The target is a CARDB domain-containing protein from Methanobacterium.

Target sequence: MKATQTGPSTAKKGTSITINGSVTNHGSSAVADVKASGQDFIRNLGTLNPGQTQTFTYQVYIPTDKEVQADFGDNATVSNPLYIGGFAVTCTDSNGSIRTLNSNHLNINLS

Starting minibinder sequence: SYSILAFDIPGLSEKQRAFLDLARSILYKLEETDSPEERKRLFDIFVSAAEEFVKDKENKDFFKRLAKFLMKDLAPFGLADKEVFARLMN

Predicted complex (target, then binder):
Amino acid sequence: MKATQTGPSTAKKGTSITINGSVTNHGSSAVADVKASGQDFIRNLGTLNPGQTQTFTYQVYIPTDKEVQADFGDNATVSNPLYIGGFAVTCTDSNGSIRTLNSNHLNINLS
Amino acid sequence: SYSILAFDIPGLSEKQRAFLDLARSILYKLEETDSPEERKRLFDIFVSAAEEFVKDKENKDFFKRLAKFLMKDLAPFGLADKEVFARLMN
Repeated sequence: MKATQTGPSTAKKGTSITINGSVTNHGSSAVADVKASGQDFIRNLGTLNPGQTQTFTYQVYIPTDKEVQADFGDNATVSNPLYIGGFAVTCTDSNGSIRTLNSNHLNINLS
Repeated sequence: SYSILAFDIPGLSEKQRAFLDLARSILYKLEETDSPEERKRLFDIFVSAAEEFVKDKENKDFFKRLAKFLMKDLAPFGLADKEVFARLMN
């Protein structure tokens, strides 16, 4: 099993960006109940047979400095580059065991 | 909503900085492991540190501001435990 994500290399504060997720079963057995999860999303991807890929998208809202300041004080700022954590994947292997893995993270340059 | 990894806060006390840095380190480590057992150990480390951190009222107030972001950051790993966070904020 392998999970990857891609997105824009640059973005503006106060906008939403689209992240593309991909999960591939490189194993020799089917995996069941494949689920991708992030901070604000869950995607049920079903069964992945050997060699099969499922894809999905999700949105990430990028806060402004004013929004972070409302939460944490007048000197708080949005980090640049912005770290986007990887999504998590769970599945059930052919033995009935629950397996977990993560996608790569992203860094977005903010303008 | 956004992650605790998405912002910088200058002017934190030494203990507040150390706690935030620990929380961030644990999130990075959670992303680097696919072991449910290791994820539980990392969460137990976080909870123990948070229990000590919130003994001081000023630090508890700071923790309460972080709590909603921390729960969202932990959710992908199945670690957004509402009972634990309620205890820490109480």

Nothing here was measured: every structure and every effect on binding is a computed prediction.

In the first trial, between the starting design and its E31S/R65N variant, the starting design was predicted to bind far better. The binder's Glu31, in helix 1, had touched target Tyr83 and Gly85 and hydrogen-bonded to Tyr83 and the Gly86 backbone. The short serine kept only a backbone bond to target Asn102. In helix 3, Asn65 lost the arginine's bond to the target's Asp71 backbone. Either shortening could have been responsible, and the starting design remained the baseline.

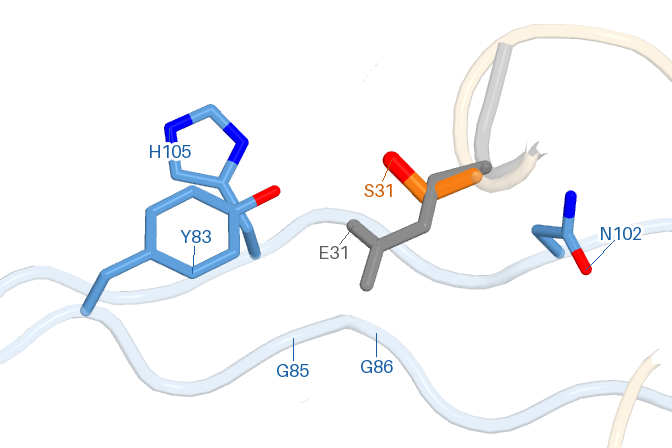
E31S is shown near target Tyr83, Gly85, Gly86 and Asn102, with the old side chain gray, the new one orange and the target's residues blue. Dashes in these pictures mark polar contacts in a single prediction; the text follows the consensus of the predictions, so the two can differ.

The E31Q variant looked like a better binder than the baseline in the prediction. Glutamine gave up target Tyr83 but, unlike serine, still reached Gly85 and the Gly86 backbone, and the bond to Asn102 persisted. A neutral amide may suit a backbone-lined spot better than a carboxylate, which is costly to strip of water. E31Q joined the baseline.

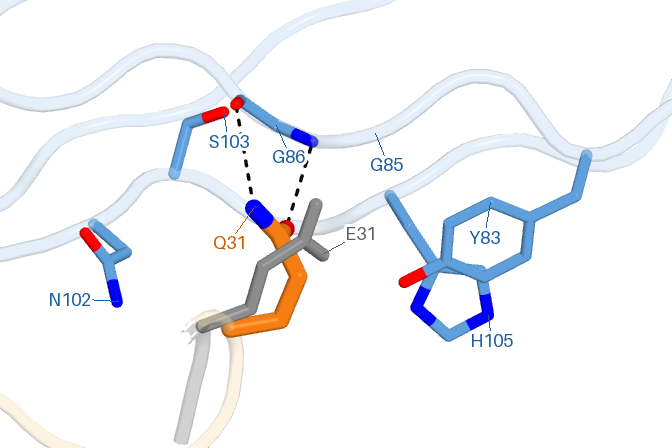
E31Q is shown with target Tyr83, Gly85, Gly86 and Asn102.

With Y2W/S3P engineered in, the target was expected to find the binder a looser partner. In the binder's N-terminal loop, Tyr2 had lain against target Pro63, Val68 and Phe72 and hydrogen-bonded to Asp71. Tryptophan touched only Pro63 and Glu67, while Pro3, like serine, merely grazed target Gln39. A poorly fitting ring or a stiffened loop might explain the loss.

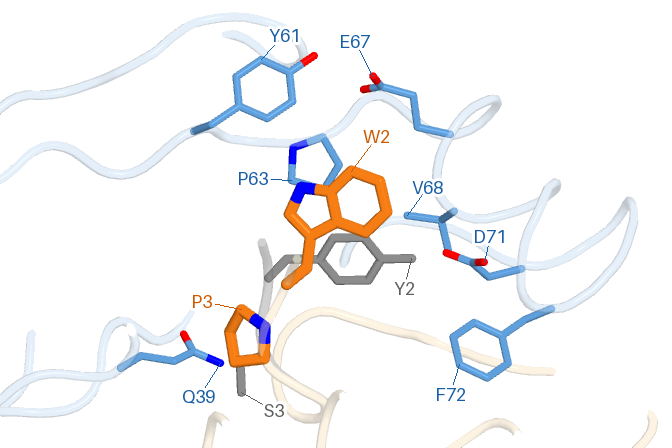
Y2W/S3P is shown with target Gln39, Pro63, Glu67, Val68, Asp71 and Phe72.

E32K was predicted to weaken binding. At this helix 1 position, both glutamate and lysine only brushed target Asn102, and farther away the binder's Pro76 lost touch with target Gln39. The local contacts did not explain the result, though the charge reversal may have mattered.

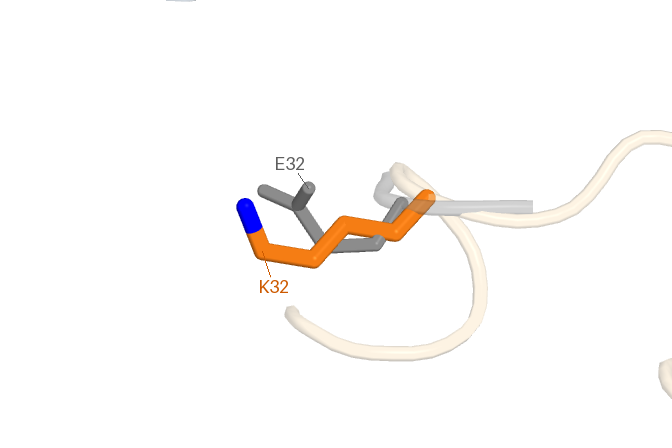
E32K is shown with no target residue close enough to be drawn.

Engineered into the baseline, P76K roughly preserved predicted binding. The helix 3 proline had rested against target Gly38 and Gln39. Lysine lay along Ser37 and Gly38 and hydrogen-bonded to the Gly86 backbone, while the binder's Asp73 lost its bond to target Gln39. Gains and losses apparently balanced, and proline stayed.

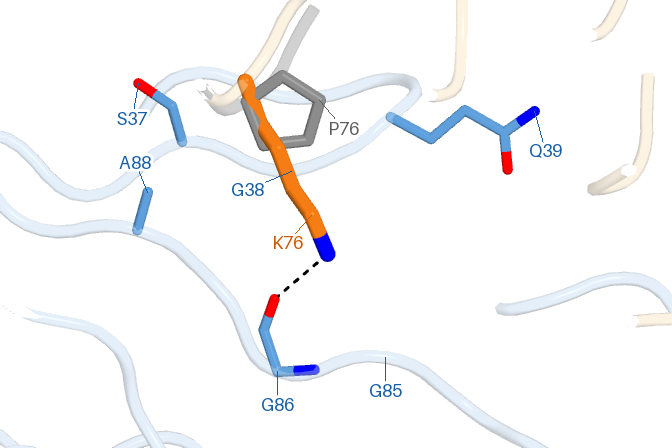
P76K is shown with target Ser37, Gly38, Gln39 and Gly86.

Of the baseline and the S3T variant, the better predicted binder was the baseline. Ser3 had only skimmed target Gln39, and threonine added just a faint contact with Tyr83. These contacts offered no explanation, although a branched side chain could restrict the binder's N-terminal loop.

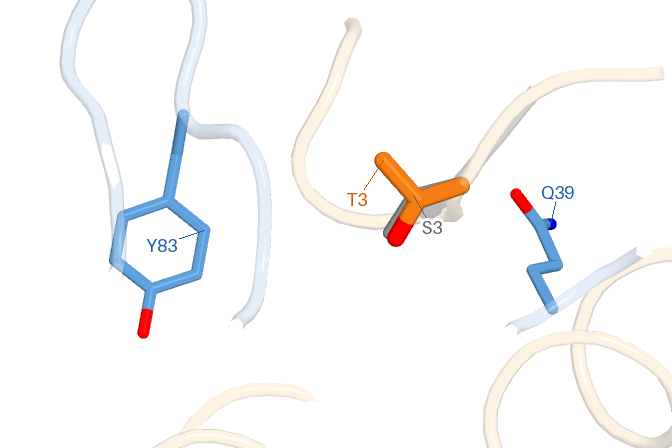
S3T is shown with target Gln39 and Tyr83.

As modelled, Y2F/L5F looked neither better nor worse than the baseline. Without the hydroxyl, Phe2 could not bond to target Asp71, and it shifted from Val68 and Phe72 toward Tyr61 and Glu67, keeping Pro63. Phe5 retained leucine's contact with target Tyr83 and added a backbone bond to Ser79. Elsewhere, the binder's Phe62 reached target Phe72 and its Asp8 let go of Ser79. The loop seemed to trade contacts evenly, and the pair was not kept.

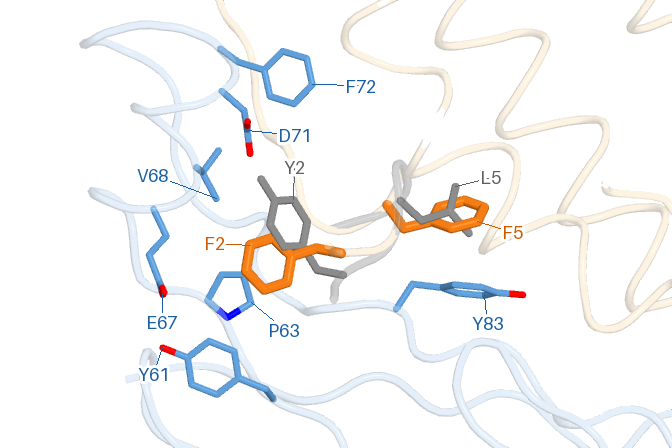
Y2F/L5F is shown with target Tyr61, Pro63, Asp71, Phe72 and Tyr83.

With S1Y/A6M, the target was expected to find the binder an essentially unchanged partner. Tyr1 exchanged serine's bond to target Asp40 for contacts with Gln39, Val60 and Ile84 and bonds to the Tyr61 and Gly85 backbones. Met6 kept alanine's backbone pairing with target Ser79 and reached Pro63 and Leu82. However, the binder's Tyr2 lost target Val68 and Asp71, perhaps cancelling the benefit of the added surface. The baseline stood.

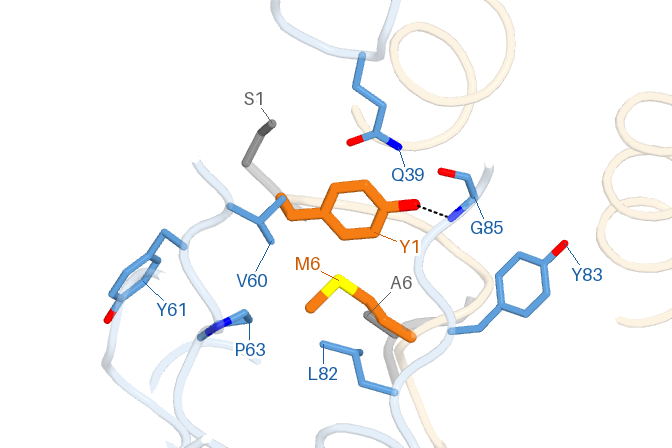
S1Y/A6M is shown with target Gln39, Val60, Tyr61, Pro63, Leu82 and Gly85.

P76Y sharply weakened binding in the prediction. Tyrosine added target Ser37 to proline's contacts and hydrogen-bonded to the Gly38 and Gln39 backbones. Yet the binder's Leu30 and Thr33 lost their backbone bonds to target Asn102, and its Asp8 lost Ser79. The rigid ring may have nudged the whole binder out of place, something the flexible lysine could avoid.

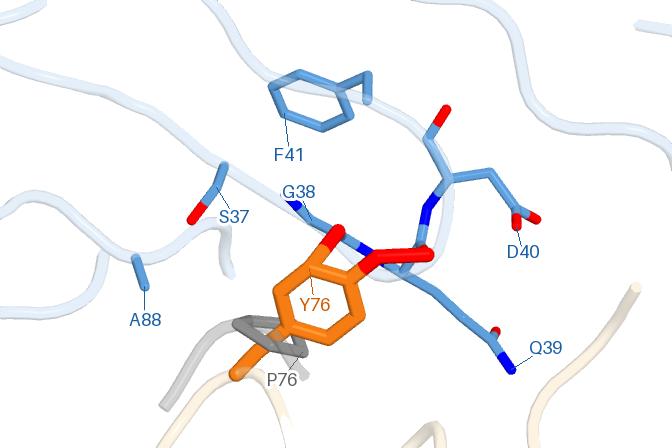
P76Y is shown with target Ser37, Gly38, Gln39 and Asp40.

Built into the baseline, T33W/R39F was predicted to loosen binding greatly. Trp33, in the loop after helix 1, kept threonine's backbone bond to target Asn102 and gained nothing. In helix 2, Arg39 had also bonded to Asn102, whereas phenylalanine, with no side-chain donor, hardly met Thr100 or Asn102. The binder's Asp34 lost its bond to the Asn102 backbone too. This polar patch seemed ill suited to aromatic rings, though neither was tried alone.

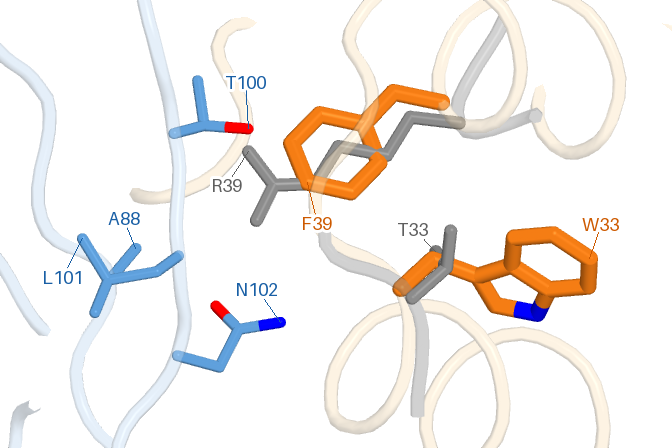
T33W/R39F is shown with target Thr100, Leu101 and Asn102.

Between the baseline and A6L/P76L, the prediction favored the baseline. Leu6, like methionine earlier, reached target Pro63 and Leu82 while staying paired with Ser79. Leu76 slid from target Gly38 toward Asp40, still touching Gln39. The binder's Ser1, Leu5 and Phe7 lost their links to target Asp40, Tyr83 and Ser79, respectively, so the extra bulk may have unsettled the N-terminal loop.

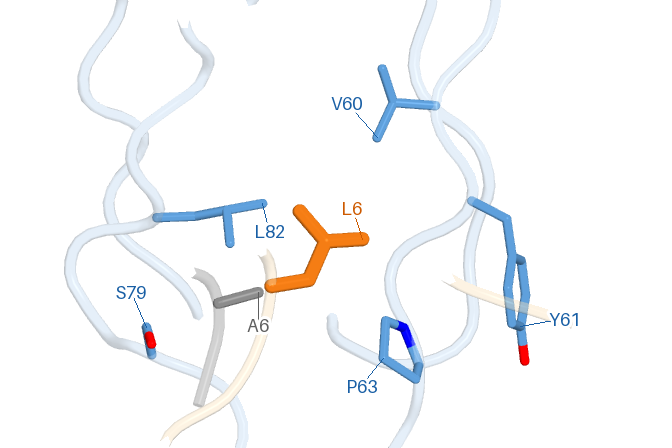
A6L is shown with target Pro63, Ser79 and Leu82.

R39Q/L66D looked like a far worse binder than the baseline in the modelling. No reliable bound arrangement emerged, so the new contacts were unknown. Arg39 had bonded to target Asn102, and Leu66, in helix 3, had leaned on target Phe72. Glutamine has less reach than arginine, and a charged aspartate is a poor neighbor for an aromatic ring, so either replacement could have done the damage.

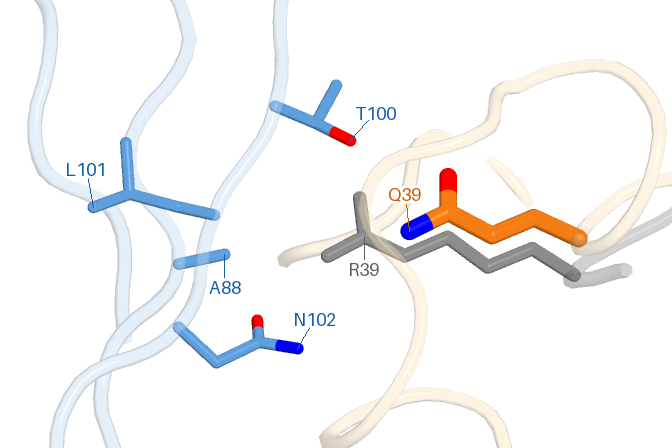
R39Q is shown with target Thr100, Leu101 and Asn102.

With K72T in place, the target was expected to hold the binder about as well as before. Threonine kept the helix 3 lysine's contact with target Gln39 but lost its salt bridge to Asp40. That ion pair apparently contributed little, as is common where water competes for charges. Lysine was retained.

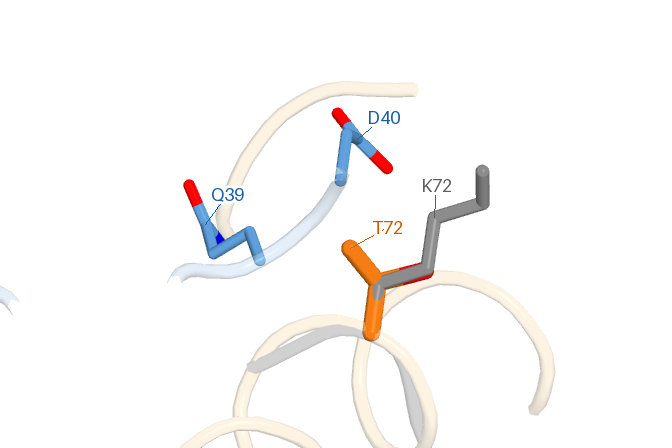
K72T is shown with target Gln39 and Asp40.

S1K/F7Y weakened predicted binding. Lys1 abandoned serine's bond to target Asp40 and only hovered near Glu67 and Asp71. Tyr7 kept phenylalanine's contacts with target Val68, Phe72 and Ser79, but its hydroxyl found no partner, a possible cost on a hydrophobic patch. The binder's Tyr2 also lost target Val68 and Asp71, although that had been tolerated with S1Y/A6M.

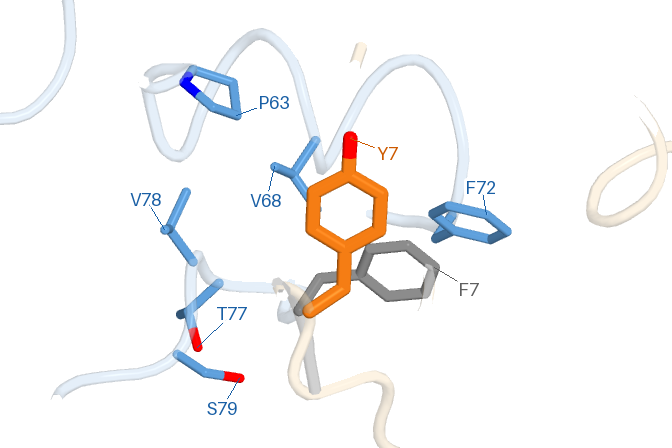
F7Y is shown with target Val68, Phe72 and Ser79.

Introduced into the baseline, E32Y loosened predicted binding considerably. Where glutamate had scarcely contacted the target, tyrosine hydrogen-bonded to its His105, but the binder's Asp34 lost its bond to the target's Asn102 backbone. Since lysine had also fared worse, glutamate may have helped through its charge or by supporting the end of helix 1.

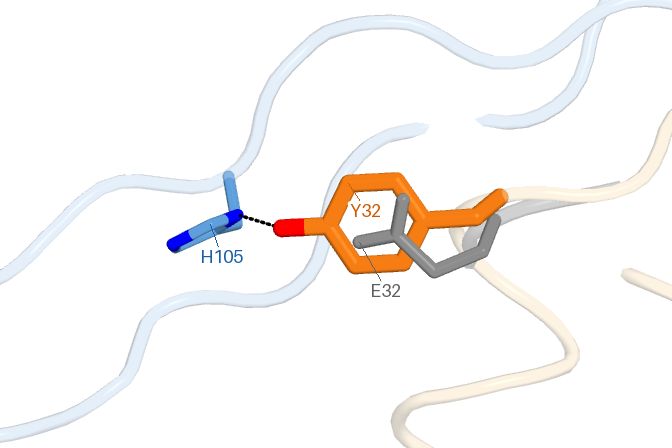
E32Y is shown with target His105.

Of the baseline and F7I/D8K, the variant was predicted to be the better binder. Ile7 still nestled against target Val68 and Phe72 but lost the backbone bond to Ser79. Lys8 kept aspartate's backbone pairing with target Thr77 and dropped its bond to Ser79. The contacts did not account for the gain, though isoleucine may suit an extended backbone beside that hydrophobic patch. Both replacements entered the baseline.

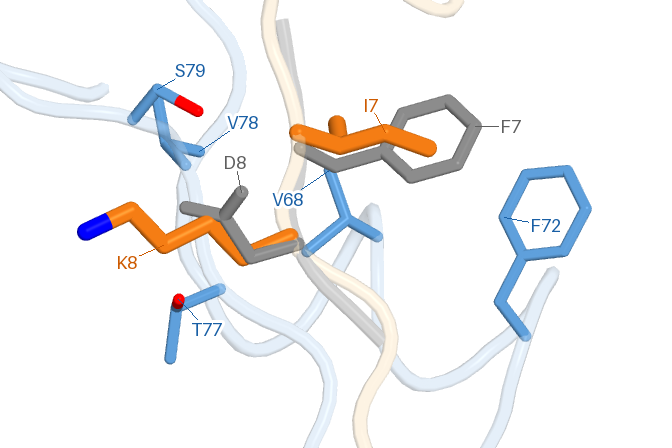
F7I/D8K is shown with target Val68, Phe72, Thr77 and Ser79.

K8D/P36L looked like a better binder than this baseline in the prediction. Returning to Asp8 restored the hydrogen bond to target Ser79. In helix 2, Leu36 settled against target Thr100, which proline had hardly reached. The binder's Arg39 now touched and bonded to Thr100 as well, while its Asp34 lost a backbone bond there. Either the restored bond or the added nonpolar cover could have helped, and both replacements were carried forward.

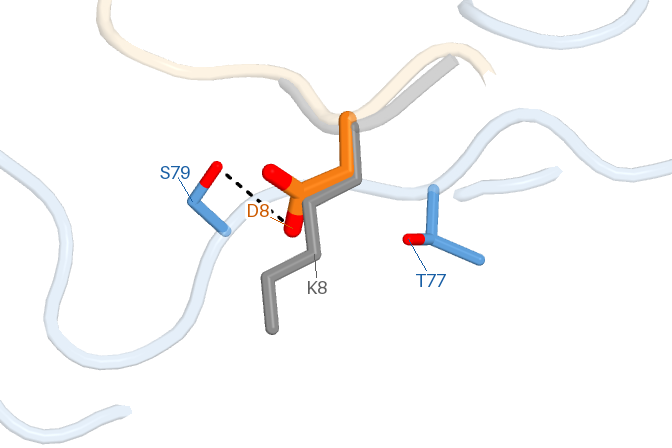
K8D is shown with target Thr77 and Ser79.

Given L5Y/E32R, the binder was expected to be a looser partner for the target. Tyr5 kept leucine's contact with target Tyr83 and added a backbone bond to Ser79, and Arg32 bonded to Tyr83 and His105, where glutamate had made only glancing contacts. In exchange, the binder's Ala6 and Asp8 lost bonds to target Ser79, and its Gln31 switched from the Gly86 backbone to Tyr83. The new bonds seemingly displaced more useful ones.

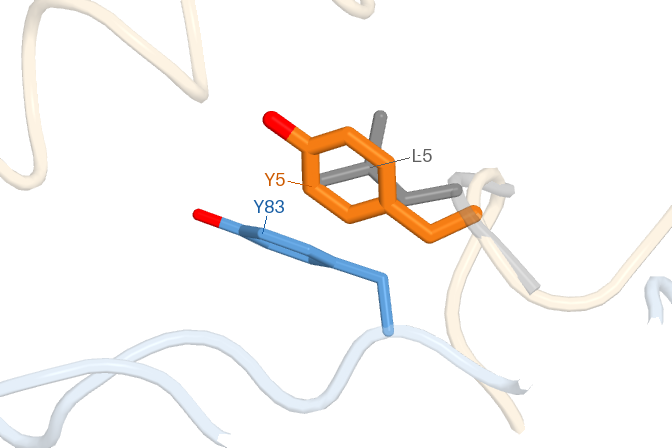
L5Y is shown with target Tyr83.

F69Y/P76N was predicted to weaken binding severely. In helix 3, Tyr69 kept phenylalanine's contacts with target Asp71 and Phe72 and added a hydrogen bond to Asp71. Asn76 stayed against target Gly38 and bonded to the Gln39 backbone. Meanwhile, the binder's Leu30 and Gln31 lost their backbone bonds to target Asn102, and its Tyr2 left Phe72. As with P76Y, local gains may have pulled the binder away from Asn102.

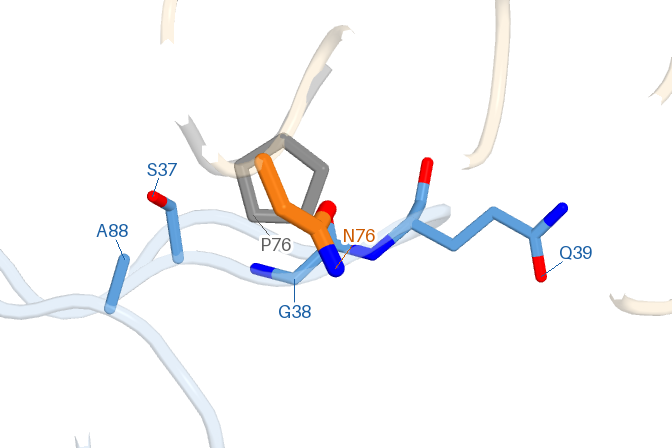
P76N is shown with target Ser37, Gly38 and Gln39.

The best design overall carried F7I/E31Q/P36L. Its interface was modelled with confidence, and it was predicted to bind far better than the starting design.

Final sequence: SYSILAIDIPGLSEKQRAFLDLARSILYKLQETDSLEERKRLFDIFVSAAEEFVKDKENKDFFKRLAKFLMKDLAPFGLADKEVFARLMN

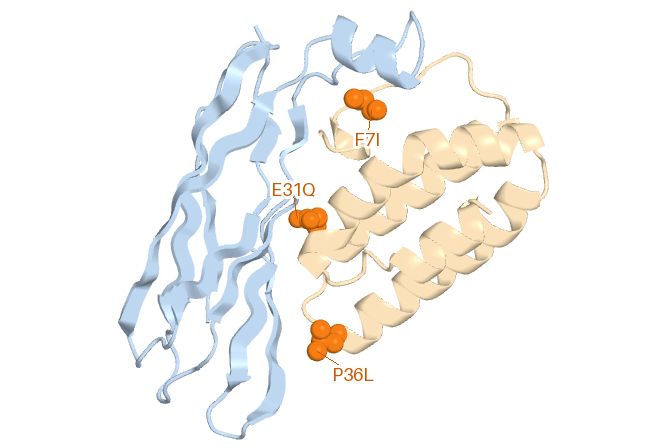
The whole final complex is shown with the target pale blue, the binder pale orange and the side chains that differ from the start as orange spheres.

The predictions favor a binder that covers the target's Val68 and Phe72 with hydrophobic side chains, here Tyr2, Ile7, Ile9, Leu66 and Phe69. Alongside these, binder residues 6 and 8 pair their backbones with target Ser79 and Thr77, with Asp8 also bonding to Ser79, while Leu5 and Tyr28 rest against target Tyr83. Binder position 31 seems to want a long, neutral, polar side chain that reaches the target's Gly86 backbone. Around target Thr100 and Asn102, the favored arrangement combines backbone bonds from binder residues 30, 31 and 33 with a nonpolar Leu36 and a hydrogen-bonding Arg39.

The predictions also favor keeping the binder's Ser3, Glu32 and Pro76, although lysine was tolerated at 76, and they place little weight on the Lys72 salt bridge. They argue against an aromatic ring at 76 and, less directly because the replacements came in pairs, against removing Arg39 or putting a charge at 66. Above all, they discourage adding bulk or hydrogen bonds at the expense of existing bonds to target Asn102, whose loss repeatedly accompanied large drops in predicted binding.